Biochemist: How does a binder grip a surface where charged side chains, which favor water, lie among hydrophobic ones and exposed backbone? That is the problem at this helix-and-strand site on a metallopeptidase family protein from Actinomycetes.

The target is: MRPPLPPIDTRVERFDIAVGAAAEFLRSAWAELREVSFEIGIMPPAATDGIPRWTVLREEKRIILYRIPIERLGHPHHDDDLHRRMMIEGAVFRAAAEYLDRDPWDLGPERFRYF

The starting nanobody is: EVQLVESGGGVVQPGGSLRLSCAASGFTVSDYILYWYRQAAGIERELIAAISRSGKIEYVDSVKGRFTISRDNSENTMYLQMNSLRAEDTGLYYCARMSVTPREGEDTFSVTFSWGQGTLVTVSS

Backbone model:
């Protein structure tokens, strides 16, 4: 008998959901983002200066969100799902703003709904 | 080839119920994060519900308690049971699959969506 697969970490799945939802909203709202690959990394590469929450590779049309740095920043002593989702979505919007060379407020975060 | 086909939309009075289906082919529904979205005329698609690979479920506040997402692995189909429907629930309903796949030669995963074509739900008095 094969052992069952280990359970999937629901915190990781929630991170992926939040990134996906924000990225899809942004792609629908900004034509320049439709060809952009939104990617998820665990940590930036070891040679990276500092520990960035995202990397924009404009010439490759890639935006990479880093799960550990994003989830570690801005969290108080309690870890509620709404605050975590807001931080994740905020990171996606700021990364997209960097790609577009625009102010994050211009991307329409007020039209985006929480999941 | 990956396909998602929605069905079950229709016209219903406020307070009524509908059950939407999302039949999948080319992949196994339990291996992916799946979503229901809706789109009212003139606005962007709105995420309304998600089911994770492990079966964890999330809803937006506006549908919580009224809508139930589920999946049937033997039929390779996801469902959305919609109860206590309101006029603001009117819209085109889409199912979607999010794929998180390794990018060759990188320590990153690409996030991509596959969409159905939508099924129309109209709630009118």
């Amino acid at each position: 008998m094969r052992p069952p697969l280990p359970p999937i970490d629901t915190r990781v799945e929630r991170f992926d959901i939040a990134v996906g939802a924000a990225a899809e909203f942004l792609r629908s709202a900004w034509a320049e983002l439709r060809e952009v690959s939104f990617e998820i990394g665990i940590m930036p590469p070891a040679a990276t200066d500092g520990i960035p929450r995202w990397t924009v590779l404009r010439e490759e049309k890639r935006i990479i969100l880093y799960r550990i740095p994003i989830e570690r920043l801005g969290h108080p002593h309690h870890d509620d799902d709404l605050h975590r989702r807001m931080m994740i979505e905020g990171a996606v919007f700021r990364a997209a703003a960097e790609y577009l060379d625009r102010d994050p407020w211009d991307l329409g975060p007020e039209r985006f709904r929480y999941f | 080839e990956v396909q998602l086909v929605e069905s079950g939309g229709g016209v219903v009075q406020p307070g009524g119920s509908l059950r939407l289906s999302c039949a999948a082919s080319g992949f196994t529904v339990s291996d992916y994060i799946l979503y229901w979205y809706r789109q009212a005329a003139g606005i962007e698609r709105e995420l309304i519900a998600a089911i994770s690979r492990s079966g964890k479920i999330e809803y937006v506040d506006s549908v919580k308690g009224r809508f139930t997402i589920s999946r049937d692995n033997s039929e390779n189909t996801m469902y959305l049971q919609m109860n206590s429907l309101r006029a603001e629930d009117t819209g085109l309903y889409y199912c979607a699959r999010m794929s998180v796949t390794p990018r060759e030669g990188e320590d990153t995963f690409s996030v991509t969506f596959s969409w159905g074509q939508g099924t129309l739900v109209t709630v009118s008095s």

Structural biologist: Every structure and binding outcome here comes from computation rather than measurement. Numbering runs sequentially along each chain, without an antibody scheme. Each candidate is compared with the template, the best design so far.

Biochemist: Would I33W with R53W change how the nanobody binds?

Structural biologist: Yes, it is predicted to bind far more weakly. In the template, CDR1's Ile33 rests on target Ile17, while CDR2's Arg53 forms salt bridges with target Glu13 and Asp16. The candidate cannot be placed reliably. Added bulk or lost charge could be responsible, and neither edit is kept.

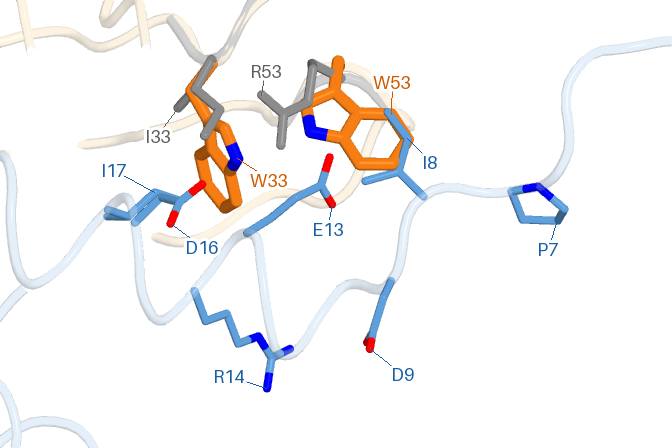
R53W and I33W laid onto the template's pose near target Glu13, Asp16 and Ile17, with old side chains gray, new ones orange and target residues blue. In every panel, a dashed line is a polar contact in that particular model; some don't hold up in repeat predictions, and the text doesn't count them.

Biochemist: What would you expect from R103Y?

Structural biologist: Expect roughly unchanged binding. Arg103 in CDR3 pairs with target Glu39 but also sits near the positive target Arg62. Tyrosine touches both without a charge, so losing an attraction and a repulsion may balance out. The template stays.

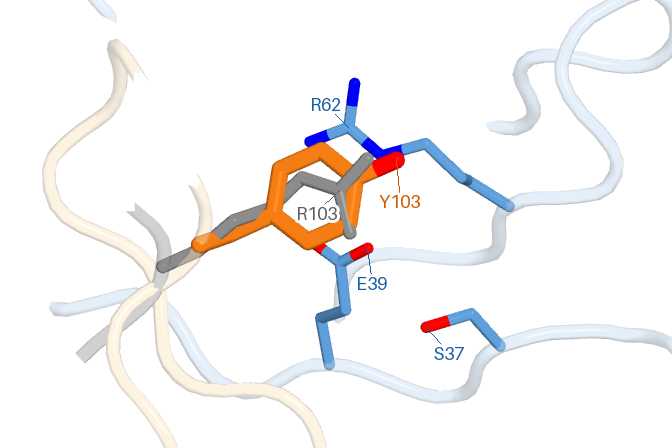
R103Y beside target Ser37, Glu39 and Arg62.

Biochemist: Does M98A with V111I make a weaker binder?

Structural biologist: No, about equivalent in the prediction. In CDR3, alanine gives up Met98's contact with target Asp16. Ile111 reaches target Gly20 as well as Ile40, but lacks valine's backbone hydrogen bond to target Phe38. Gains and losses may cancel, and the pair is set aside.

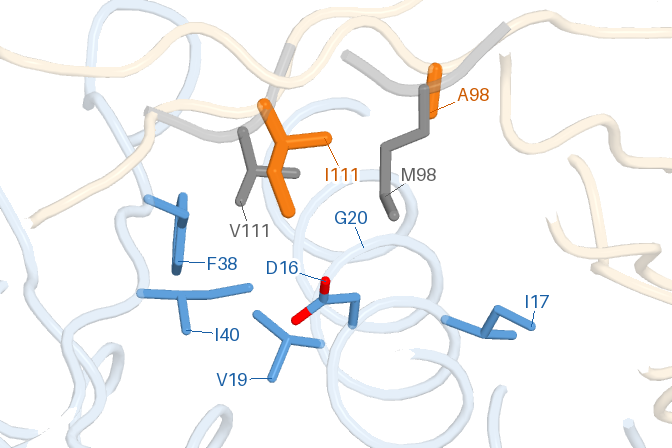
V111I and M98A with target Asp16, Gly20, Phe38 and Ile40.

Biochemist: Give a verdict on S110T with V111W: tighter, looser or the same?

Structural biologist: Much looser, as modelled. The binder's Ser110 only grazes the target strand, while Val111 bonds to the backbone of target Phe38 and lies against Ile40. Tryptophan may be too large there, but with no dependable placement for this candidate, I cannot separate the edits.

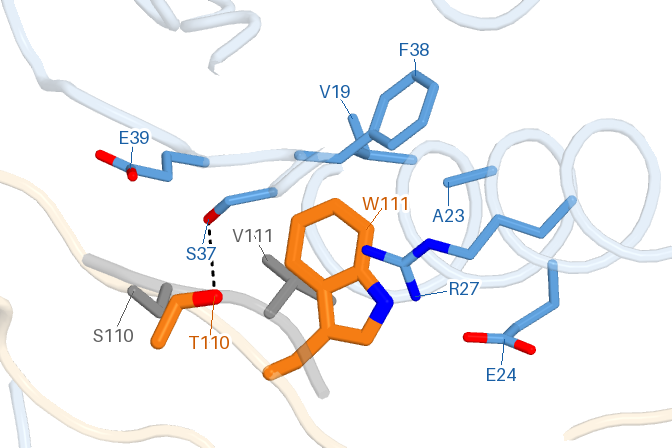
V111W and S110T near target Val19, Ser37, Phe38 and Glu39.

Biochemist: Would S110K alter binding?

Structural biologist: Yes, predicted binding is stronger. Where serine skims target Ser37, Phe38 and Glu39, lysine lies against Glu39. A long, positive side chain plausibly suits that acidic neighbor, although no salt bridge appears. This candidate becomes the template.

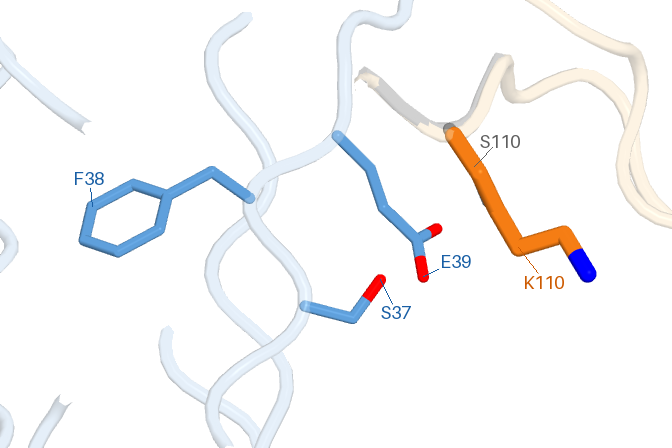
S110K alongside target Ser37, Phe38 and Glu39.

Biochemist: What should I expect from V111I alone on that template?

Structural biologist: Expect much stronger binding. Ile111 keeps the backbone bond to target Phe38 and the packing against Phe38 and Ile40, and extends to Val19 and Gly20 on the target helix. Its extra carbon seems to fill space between helix and strand. Earlier, M98A may have masked the benefit, or the benefit may depend on the binder's Lys110. V111I is carried forward.

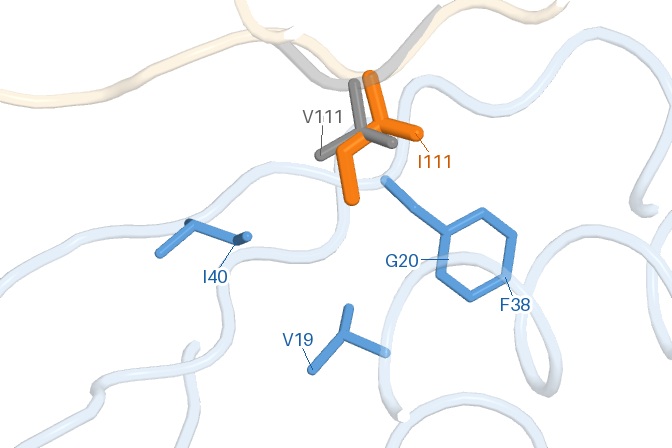
V111I among target Val19, Gly20, Phe38 and Ile40.

Biochemist: Is the binder weaker with F109P?

Structural biologist: Yes, far weaker by prediction. This CDR3 position keeps its backbone hydrogen bond with target Ile40, but the binder's Lys110 loses contact with target Glu39, and its Ile111 with target Gly20. Proline's ring restricts the backbone, which may pull the following residues out of place.

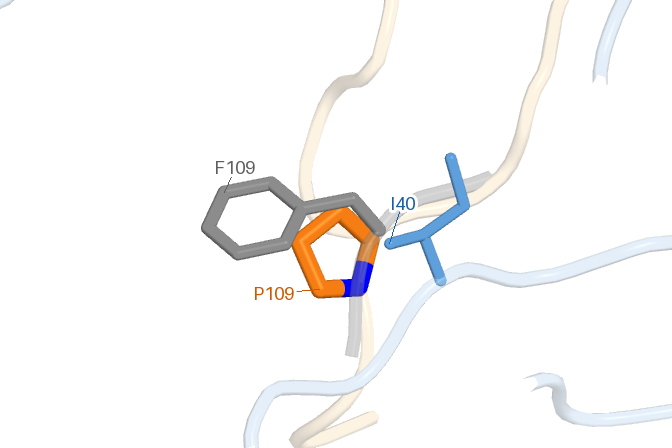
F109P next to target Ile40.

Biochemist: Tighter, looser or the same with S52D?

Structural biologist: About the same, as computed. Ser52 in CDR2 hydrogen-bonds to target Glu13. Aspartate puts a negative charge beside that glutamate but gains a salt bridge to target Arg14, while the binder's Tyr35 lets go of target Ile17. It looks like an even trade, so serine stays.

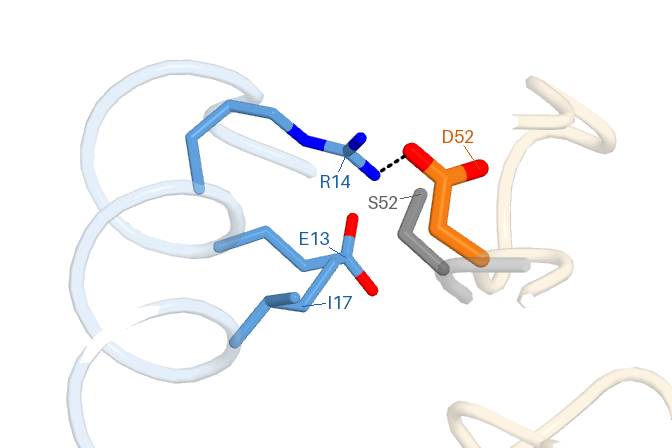
S52D with target Glu13, Arg14 and Ile17.

Biochemist: Would I33L make any difference?

Structural biologist: Yes, modelled binding is far weaker. The binder's Ile33 touches target Asp16 and Ile17, whereas leucine retains only Ile17, and nearby Tyr35 in CDR1 loses its hydrogen bond to the Ile17 backbone. These side chains are isomers, so the position of the branch probably matters.

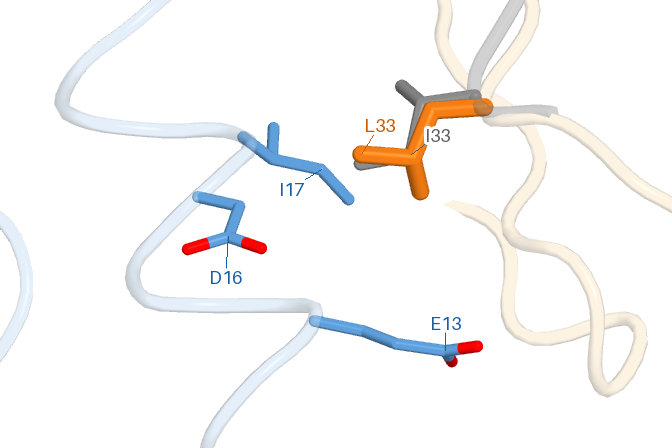
I33L near target Glu13, Asp16 and Ile17.

Biochemist: What would you expect if R103K and F113N were applied together?

Structural biologist: Expect much weaker binding. Lys103 preserves the salt bridge to target Glu39. Phe113 in CDR3 covers target Gly20 and Glu24, while asparagine offers just a hydrogen bond to Glu24. Glycine leaves a flat spot on a helix that suits a ring, so I suspect F113N, though neither edit is tested alone.

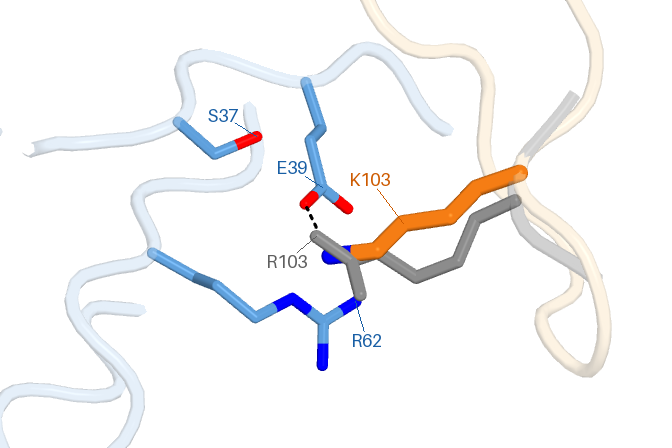
R103K beside target Ser37, Glu39 and Arg62.

Biochemist: Does I111T weaken the binder?

Structural biologist: Yes, the predicted loss is large. Threonine keeps the backbone pairing with target Phe38, adds a hydrogen bond to that backbone and still touches Ile40. However, it loses isoleucine's packing against target Val19, Gly20 and Phe38. A polar bond apparently cannot replace that hydrophobic filling.

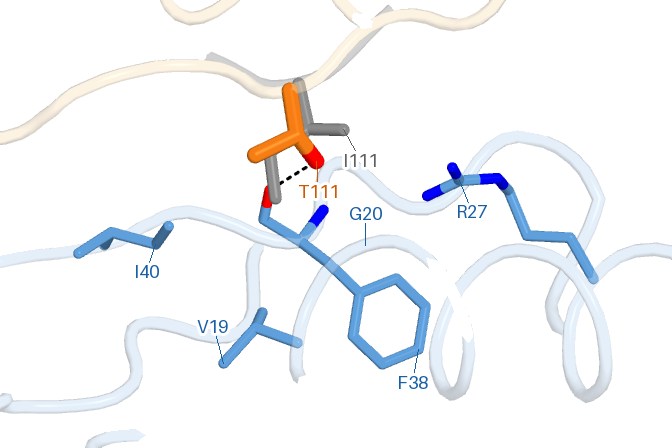
I111T among target Val19, Gly20, Phe38 and Ile40.

Biochemist: Your verdict on E58D with Y59K?

Structural biologist: Much the same predicted binding. In CDR2, the shorter Asp58 loses glutamate's salt bridges to target Arg14 and Arg85 but stays against target Phe115, which binder position 59 only brushes either way. Those bridges may contribute little overall, unless the lysine compensates. The template is unchanged.

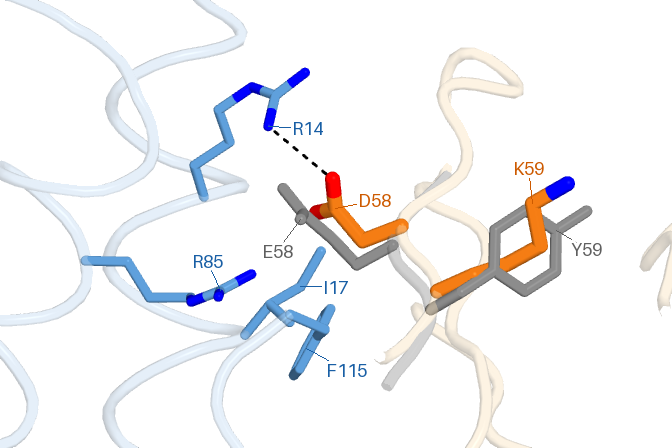
E58D and Y59K near target Arg14, Arg85 and Phe115.

Biochemist: Would M98D with F113L bind any differently?

Structural biologist: Yes, far more weakly, the prediction says. The template's Met98 leans on target Asp16, and its Phe113 on target Gly20 and Glu24. No trustworthy arrangement emerges for the candidate. Aspartate could repel Asp16, and leucine could cover the helix less well, but their shares are unknown.

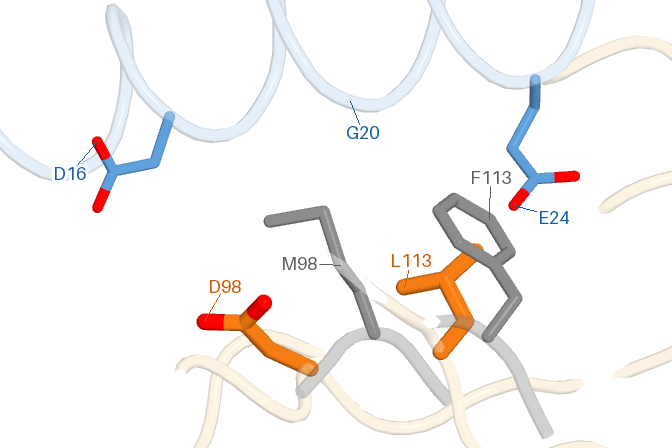
F113L and M98D with target Asp16, Gly20 and Glu24.

Biochemist: What do you expect from R103Y on the current template?

Structural biologist: Expect weaker binding this time. Tyrosine again touches target Glu39 and Arg62 without the salt bridge, but now the binder's Lys110 also loses its contact with Glu39. The starting design has no such lysine to disturb, which may explain the difference. Arg103 stays.

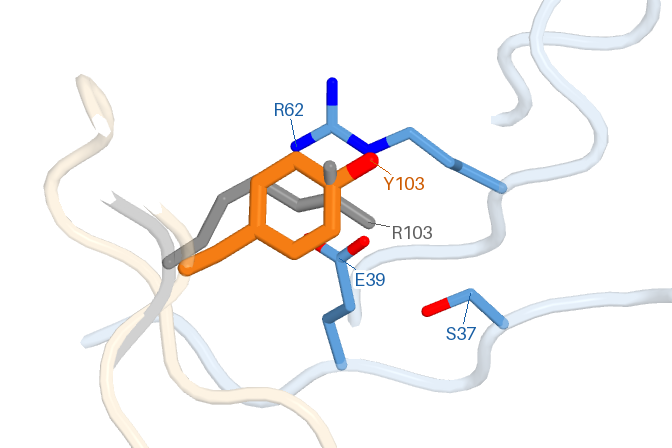
R103Y near target Ser37, Glu39 and Arg62.

Biochemist: Do K56V and V100L together make a weaker binder?

Structural biologist: No, a stronger one by prediction. Val56 in CDR2 keeps lysine's contacts with target Thr10 and Arg14 while removing a positive charge beside that arginine. Leu100 in CDR3 only skirts target Asp16 and Ile40. Relief of repulsion is a plausible cause, but neither edit is isolated, and both enter the template.

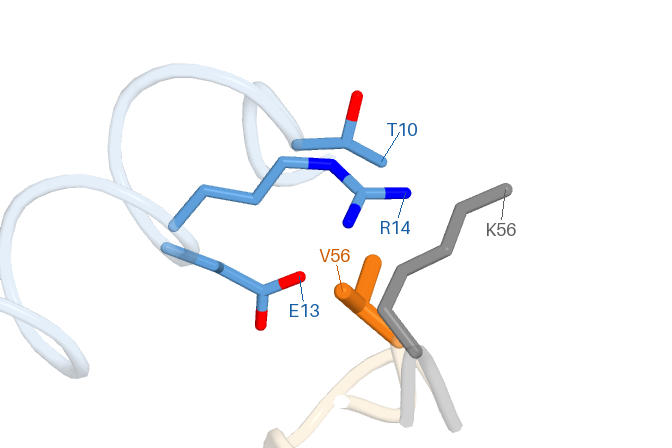
K56V beside target Thr10, Glu13 and Arg14.

Biochemist: Tighter, looser or the same for L100R with I111Y?

Structural biologist: Far looser, as computed. The binder's Arg100 gains a salt bridge to target Asp16, and its Tyr111 hydrogen-bonds to the same residue. Yet tyrosine gives up isoleucine's packing against target Gly20 and Phe38. The ring may fit that space poorly, though arginine could share the blame.

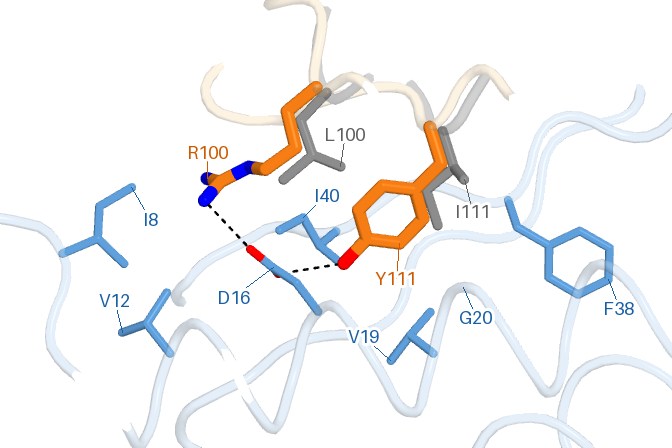
I111Y and L100R among target Asp16, Val19, Gly20, Phe38 and Ile40.

Biochemist: Would S99G change the binding?

Structural biologist: No, essentially no change is predicted. Neither serine nor glycine at this CDR3 position makes lasting contact with the target, so there seems little to gain or lose. The template keeps serine.

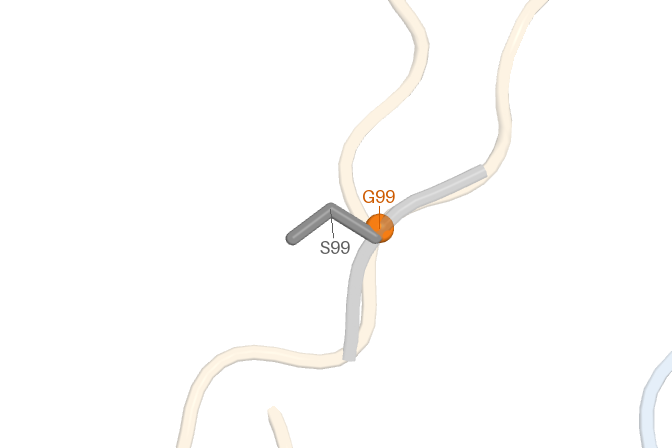
S99G, with no target residue close enough to be drawn.

Biochemist: What would you expect from T108Q?

Structural biologist: Expect similar binding. Thr108 in CDR3 hydrogen-bonds to target Glu39 and rests on target Ile64. Glutamine keeps only the Ile64 contact, suggesting that the hydrogen bond is dispensable. The edit is not adopted.

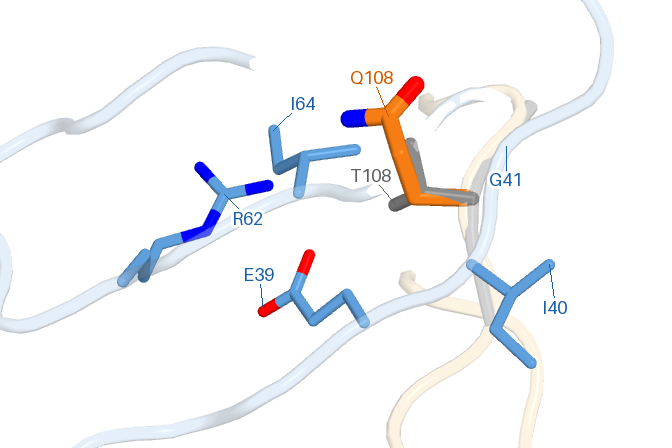
T108Q near target Glu39, Arg62 and Ile64.

Biochemist: Which design comes out best overall?

Structural biologist: The one carrying K56V, V100L, S110K and V111I. It is predicted to bind far more strongly than the start, with a confidently modelled interface.

Its sequence is: EVQLVESGGGVVQPGGSLRLSCAASGFTVSDYILYWYRQAAGIERELIAAISRSGVIEYVDSVKGRFTISRDNSENTMYLQMNSLRAEDTGLYYCARMSLTPREGEDTFKITFSWGQGTLVTVSS

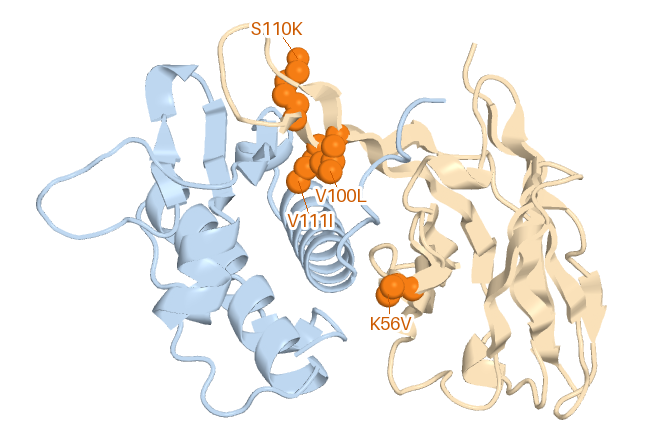
The whole final complex, with the target pale blue, the binder pale orange and side chains that differ from the start as orange spheres.

Biochemist: So what does this target want from a binder?

Structural biologist: The predictions favor a CDR3 whose backbone at positions 109 and 111 pairs with target Ile40 and Phe38, with isoleucine at 111 filling the gap between strand and helix. They favor positive side chains, Arg103 and Lys110, around target Glu39. Along the target helix, they favor the binder's Ile33 against Asp16 and Ile17. Less certainly, because the evidence comes from paired edits, they favor its Met98 against Asp16, its Phe113 over Gly20 and its uncharged Val56 beside Arg14.

They disfavor proline at binder position 109, leucine at 33 and threonine at 111, and probably large aromatic rings at 111 too. Some polar contacts, such as those of the binder's Glu58 and Thr108, appear negotiable. Avoid trading close hydrophobic fit for an extra hydrogen bond or salt bridge, an exchange that repeatedly accompanies weaker predicted binding here.